# Designing a minibinder against ribosomal protein uS4

How can a small protein grip a surface crowded with lysine and arginine? Acidic side chains offer salt bridges, but charges are costly to strip of water, and the aromatic rings and hydrocarbon stretches among them need close packing too. This is the problem posed by a largely helical site on small ribosomal subunit protein uS4 from Candidatus Woesearchaeota.

Target sequence: MGDIKKPKKKYSNPSHPWQKTRIDEERVLMKEYGLKNKKEIWKAVAQLKRFTSQAKKLTGLFSAQADIEKKQLIDKVTSYGLLSDNAKLSEILTLTTRDLLERRFQTVLVRKEVARTMGQARQFIVHKHVVLNGKKTNVPSVLVKKLDESNITFADNSAYIDDQHPERSVKAEPAGPATESEVKA

Starting binder: HPMTRREELIEQIIDSMQFIVVMLNDEPDEDDGPYTLKQMLLDYENKIEMSLDALEFIKEDIKELRKLQ

The predicted pose of the binder on its target:
């Protein structure tokens, strides 16, 4: 007879305090990282969930196979520059969305001072002025592995980036040599 | 112009629906090498869990929106 009784669901949020907090935090993140839309945050959330869920599954296991899988996971997460050397599995569980956003190609360009602002970094990537691992990449959300940071270069001569450094364009024309009447109004 | 409560609820519903679409369509980075079946199944479970949570938020927002008629 009959229907199987549905298991009681378990909500993580009893009246939307989590949802409102998430939306507010996403607005701050979009400004901080120069993101185009919330989908870019959610891609980082998905990758973070893949790392943390694998770490959670392995934390309770103590077999030779589990030890292999723990090492493989730690090495993978470390390759993105998300963990320090000799990191433990438990450190994966403390990673945040901000940690993932720091490893975006767009962000790395700013942190490495290849670009001055997040907006400039995004323009460099979208217009293919920069090359990662010898390939022109127009995807700002690509995660940059730690070892690949040294493989970021400007593309061909059309980029002319060293001469187009903001320093060159900073020459706001001296407004004229000598409007001597400097009245401060 | 500050948003009305009605407008906030509609924005939250749309945001939650978009979140579900993004999570269900997300794919692992191919540069990480091949994904094992075990890892793929865990990923599906994660997507289902996050989507069900978002669906419950949508249902609650719809209920509140109906009360504002």

All structures and binding effects described here are computed, not measured.

The 69-residue binder presents two helices and their connecting loop. Each candidate is built on the running best, initially the starting binder, and compared with it. Substitutions always refer to the binder.

1. According to the structural model, V22M decreases binding. Val22, in the first helix, rests against target Lys39 and Trp42, while methionine keeps only Trp42. Binder Met23, Asp26 and Pro28 also lose packing contacts, outweighing new salt bridges elsewhere. The flexible chain may seat this region less well, and Val22 stays.

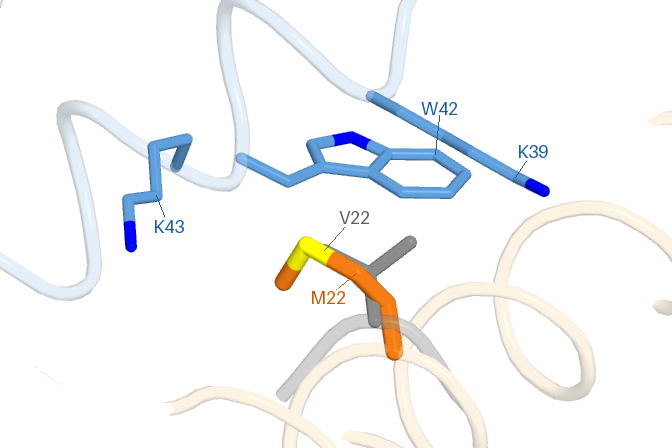
V22M beside target Lys39, Trp42 and Lys43, with the old side chain gray, the new one orange and target residues blue. Dashes in these pictures mark polar contacts in a single prediction; only those that persist from model to model count as bonds in the text.

2. Judged against the running best, F19V with F57N confers greatly diminished predicted binding. Phe19 in the first helix lies against target Trp42, and Phe57 in the second against target Trp18 and Gln19. With both rings gone, the binder has no reliable placement. This candidate alone cannot apportion the loss.

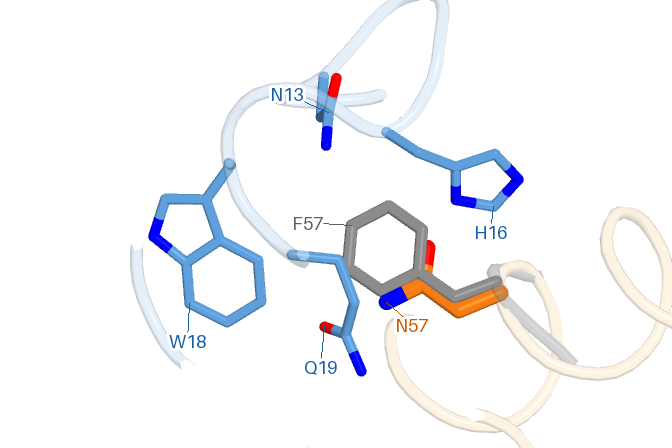
F57N, overlaid on the earlier pose, with target Asn13, His16, Trp18 and Gln19.

3. The change is F19V alone, and the computed verdict is strongly destabilizing. Again no dependable binding arrangement emerges, probably because valine is too short to replace the ring against target Trp42. This substitution suffices for a large loss, leaving the effect of F57N unknown.

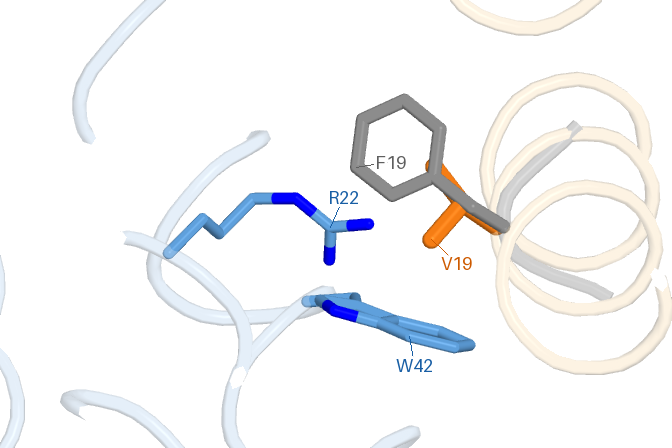
F19V, overlaid on the earlier pose, with target Arg22 and Trp42.

4. Combining F19E with D61Y greatly destabilizes the modelled complex. Asp61, in the second helix, has no lasting target contact to lose, whereas glutamate at 19 replaces an aromatic partner of target Trp42 with a charge. The placement is too uncertain to interpret. Losing Phe19 is the likelier cause, though D61Y is not tested separately.

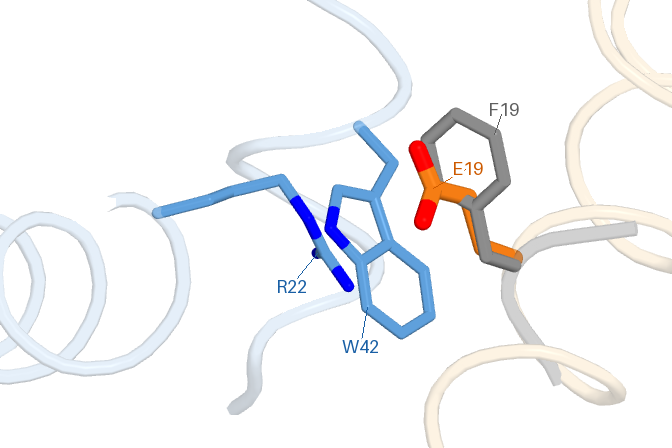
F19E, overlaid on the earlier pose, with target Arg22 and Trp42.

5. For D29E with E49L, the prediction is detrimental. Loop residue Asp29 has no persistent partner, and glutamate only grazes target Gln47 and Ser141. In the second helix, leucine gives up the salt bridge from Glu49 to target Lys49 and gains nothing, which plausibly explains the decline.

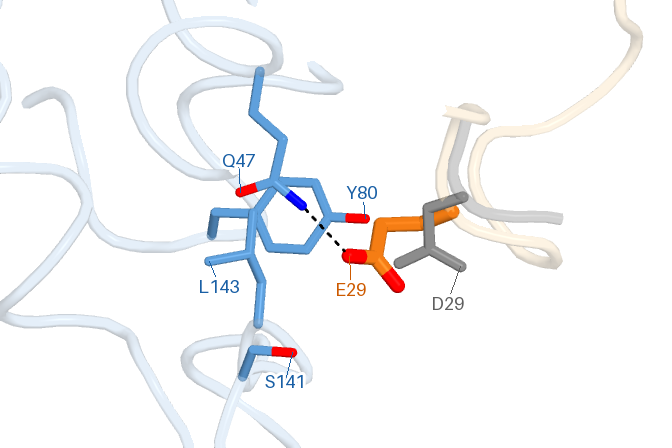
D29E with target Gln47, Tyr80, Ser141 and Leu143.

6. Here Q18T and D29K are examined, and predicted binding is diminished. Threonine still touches target Trp42 from the first helix, as Gln18 does, and position 29 remains unengaged. However, the binder shifts, and its Asp26 loses both target Ala46 and the salt bridge to Arg50. The local contacts do not reveal which substitution causes this.

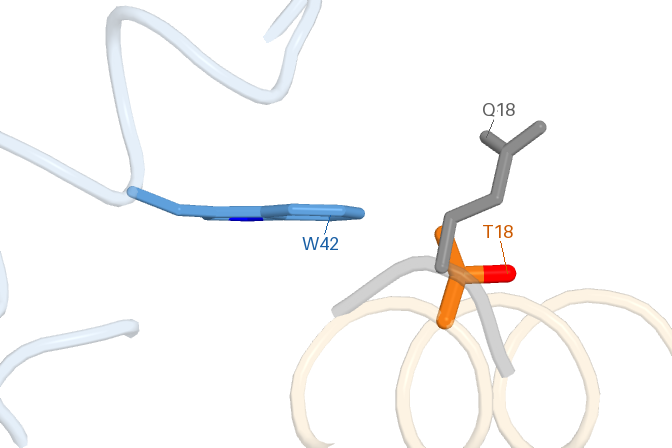
Q18T with target Trp42.

7. According to the model, S16E leaves binding essentially unaffected. This first-helix position trades a hydrogen bond to target Gln19 for a salt bridge to target Arg22. That arginine already pairs with binder Asp15, so another acid may add little. The starting binder remains the running best.

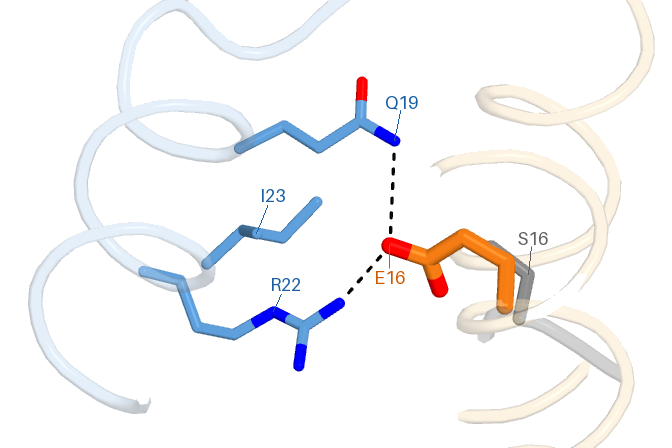
S16E with target Gln19, Arg22 and Ile23.

8. Against the running best, D32Y with E56L confers weaker predicted binding. Loop residue Asp32 touches target Lys76 and hydrogen-bonds to Tyr80. Tyrosine spreads onto target Gln47 and Leu143 as well, but forfeits the hydrogen bond. Position 56 is uninvolved before and after. The binder moves, its Lys38 parts from target Glu69, and its Lys47 approaches the like charge of target Arg50. Broader local packing apparently fails to repay these disturbances.

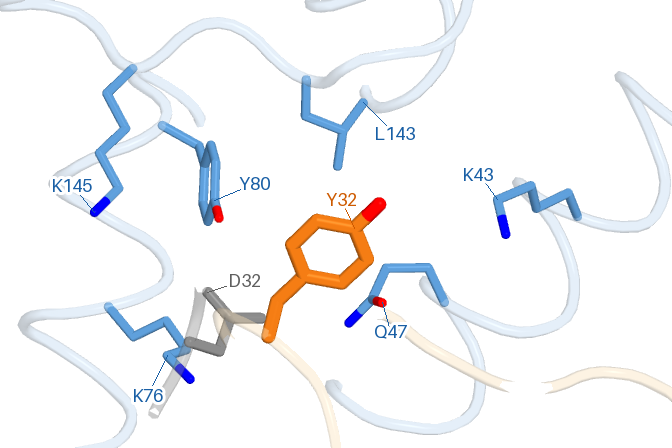
D32Y with target Lys43, Gln47, Lys76, Tyr80, Leu143 and Lys145.

9. The changes are D26N and D61N, and the computed verdict is stabilizing. In the loop, Asp26 touches target Ala46 and forms a salt bridge with Arg50, whereas asparagine hydrogen-bonds to that arginine. Position 61 stays clear of the target. As the binder resettles, Phe19 gains target Trp18 and Arg22, and Glu45 pairs with target Lys57, although Phe57 leaves Trp18. A neutral amide may be cheaper to bury at 26, but neither substitution is isolated. Both are carried forward.

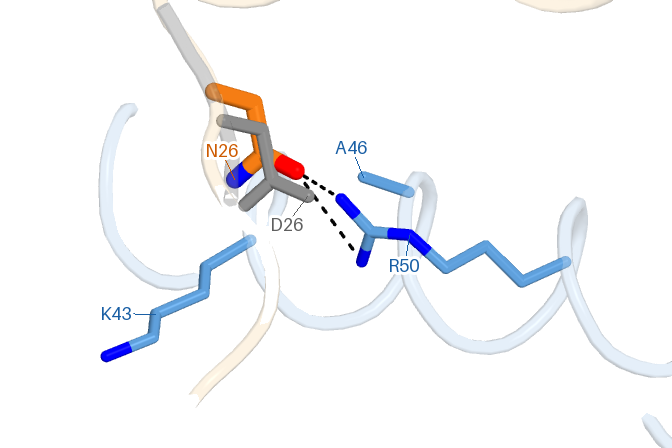
D26N with target Lys43, Ala46 and Arg50.

10. N26S together with D43S destabilizes the predicted complex. Asn26 hydrogen-bonds to target Arg50, and Asp43 in the second helix meets it with both packing and a salt bridge. Neither serine holds a target contact, presumably for lack of reach. Binder Pro28 also leaves the arginine, and a new hydrogen bond from binder Tyr35 does not make up the difference.

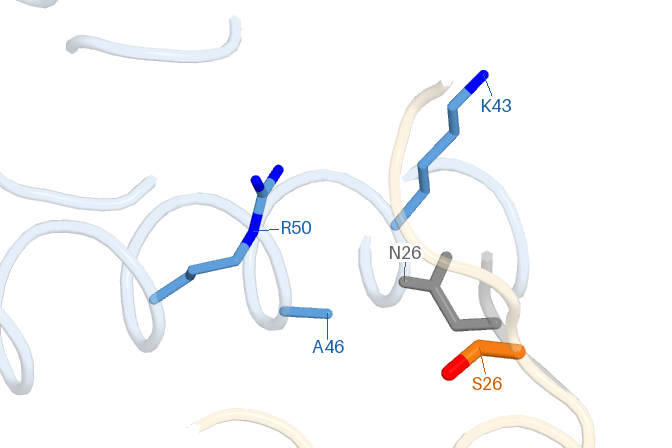
N26S with target Lys43, Ala46 and Arg50.

11. For F19M, the prediction is detrimental. Phe19 now touches target Trp18, Arg22 and Trp42, and methionine keeps only the latter two. Binder Asn26 and Pro28 also lose target Arg50. Hydrophobicity alone seems insufficient here, and the flat, rigid phenyl ring may help position the rest of the binder.

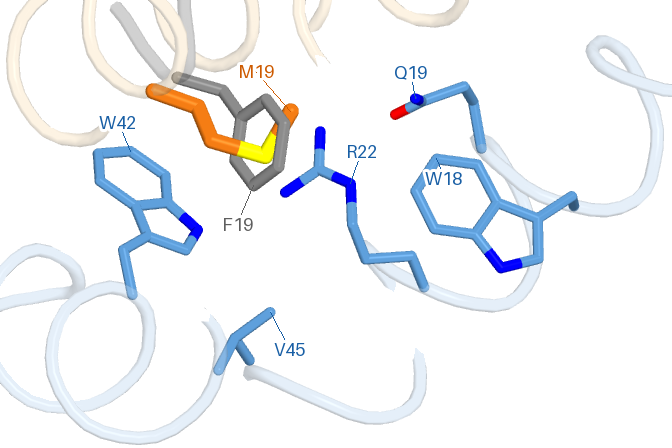
F19M with target Trp18, Gln19, Arg22, Trp42 and Val45.

12. Here E11M and F19W are examined, and modelled binding is greatly diminished. Glu11 in the first helix only brushes target Arg27, and methionine finds no partner. Tryptophan retains the target neighbors of Phe19, while binder Met50 loses target Trp18. These modest differences do not explain so large a drop. The bigger ring may fit poorly, but E11M could contribute.

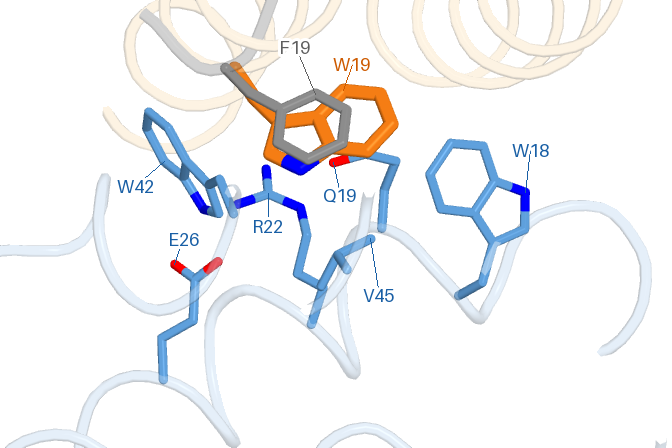
F19W with target Trp18, Gln19, Arg22, Glu26, Trp42 and Val45.

13. According to the model, D43N increases binding. Asparagine gives up the salt bridge to target Arg50 yet still lies against it. Binder Tyr35 now packs against that arginine too, and Asp32 gains a hydrogen bond to target Gln47, though Phe19 and Met50 lose target Trp18 and Glu45 loses target Lys57. Position 43 appears to need aspartate's size more than its charge. D43N joins the running best.

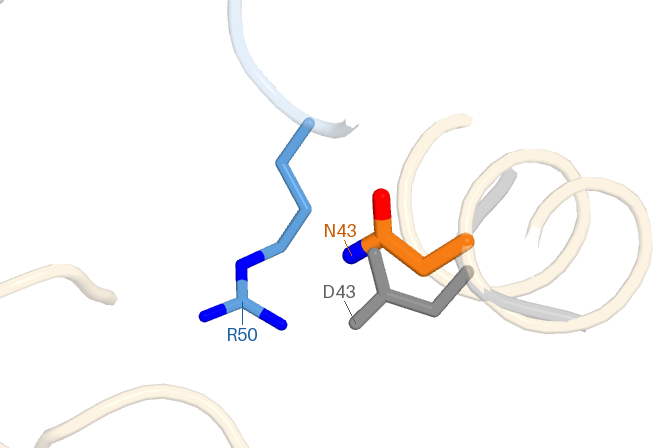
D43N with target Arg50.

14. Judged against the running best, V22F with D32E confers improved predicted binding. Phenylalanine keeps valine's contacts with target Lys39 and Trp42 and adds Lys43, its ring well suited to the hydrocarbon stems of lysines. Glutamate keeps the backbone hydrogen bond to target Lys76, but exchanges a salt bridge there and a hydrogen bond to Gln47 for a salt bridge to Arg50. Either substitution could supply the gain, and both are kept.

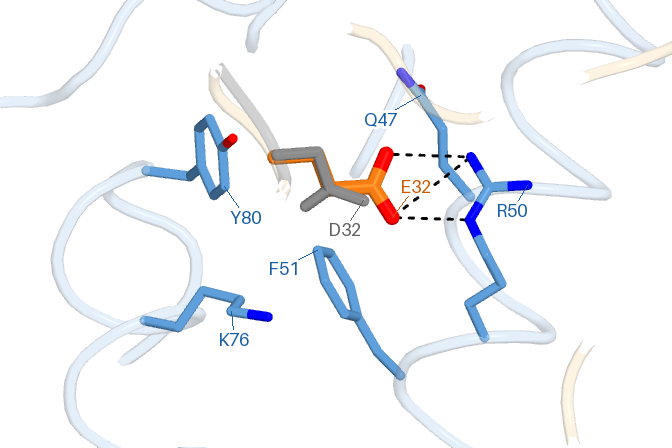
D32E with target Gln47, Arg50, Phe51, Lys76 and Tyr80.

15. The changes are F22I and N46I, and the computed verdict is strongly destabilizing. Ile22 does not reach target Lys43. In the second helix, Ile46 still touches target Lys49 and adds Arg50, but cannot make the hydrogen bond from Asn46 to target Ser53. The binder shifts, pulling its Asn26 and Pro28 off Arg50. Both the lost ring and the lost amide may matter.

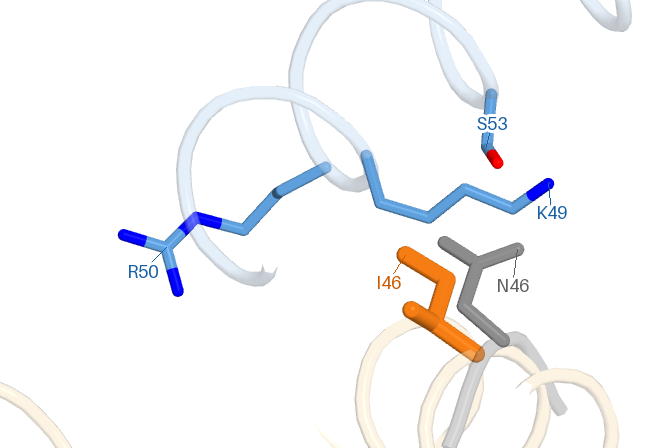
N46I with target Lys49, Arg50 and Ser53.

16. F22H with Y35G destabilizes the modelled complex. The smaller, more polar histidine keeps target Lys39 and Trp42 but loses Lys43. Glycine removes the Tyr35 ring from target Arg50 and may loosen the binder's loop. Their shares of the loss cannot be separated, and neither is adopted.

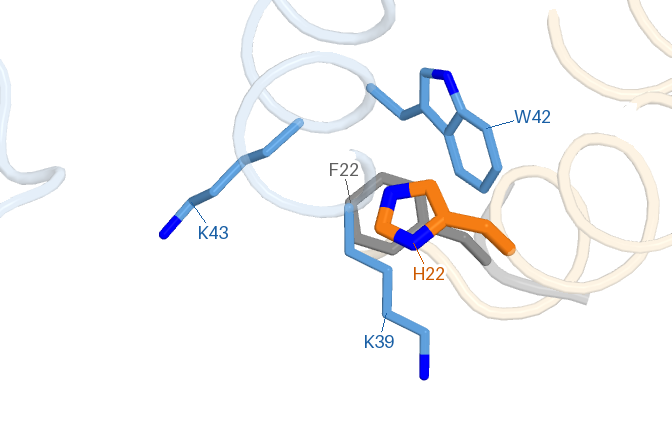
F22H with target Lys39, Trp42 and Lys43.

The best design overall is candidate 14, which carries V22F, D26N, D32E, D43N and D61N. It is predicted to bind far better than the starting binder, with a confidently modelled interface.

Final binder: HPMTRREELIEQIIDSMQFIVFMLNNEPDEDEGPYTLKQMLLNYENKIEMSLDALEFIKENIKELRKLQ

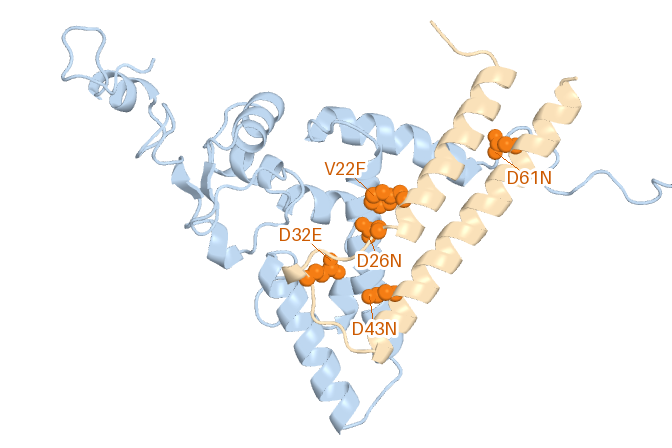
The whole final complex, with the target pale blue, the binder pale orange and side chains that differ from the start as orange spheres.

For this target, the predictions favor close hydrophobic packing around its Trp42, supplied by binder Phe19, Phe22 and Met23. The evidence is strongest at 19, where every candidate lacking phenylalanine fares worse. Around target Arg50, they favor a mixed setting: amides at binder positions 26 and 43, packing from Pro28 and Tyr35, and an acid at 32. Of the adopted substitutions, only D43N shows its benefit in isolation.

Supporting polar contacts join binder Asp15 to target Arg22 and Lys38, binder Asn46 to target Ser53, and binder Glu49 to target Lys49. The predictions argue against replacing Phe19, placing methionine at 22 or shortening both 26 and 43 to serine, and, less directly, against trading the polar groups at 32, 46 or 49 for hydrophobic bulk. Basic as this site is, a well-fitted neutral side chain can be predicted to serve it better than another salt bridge.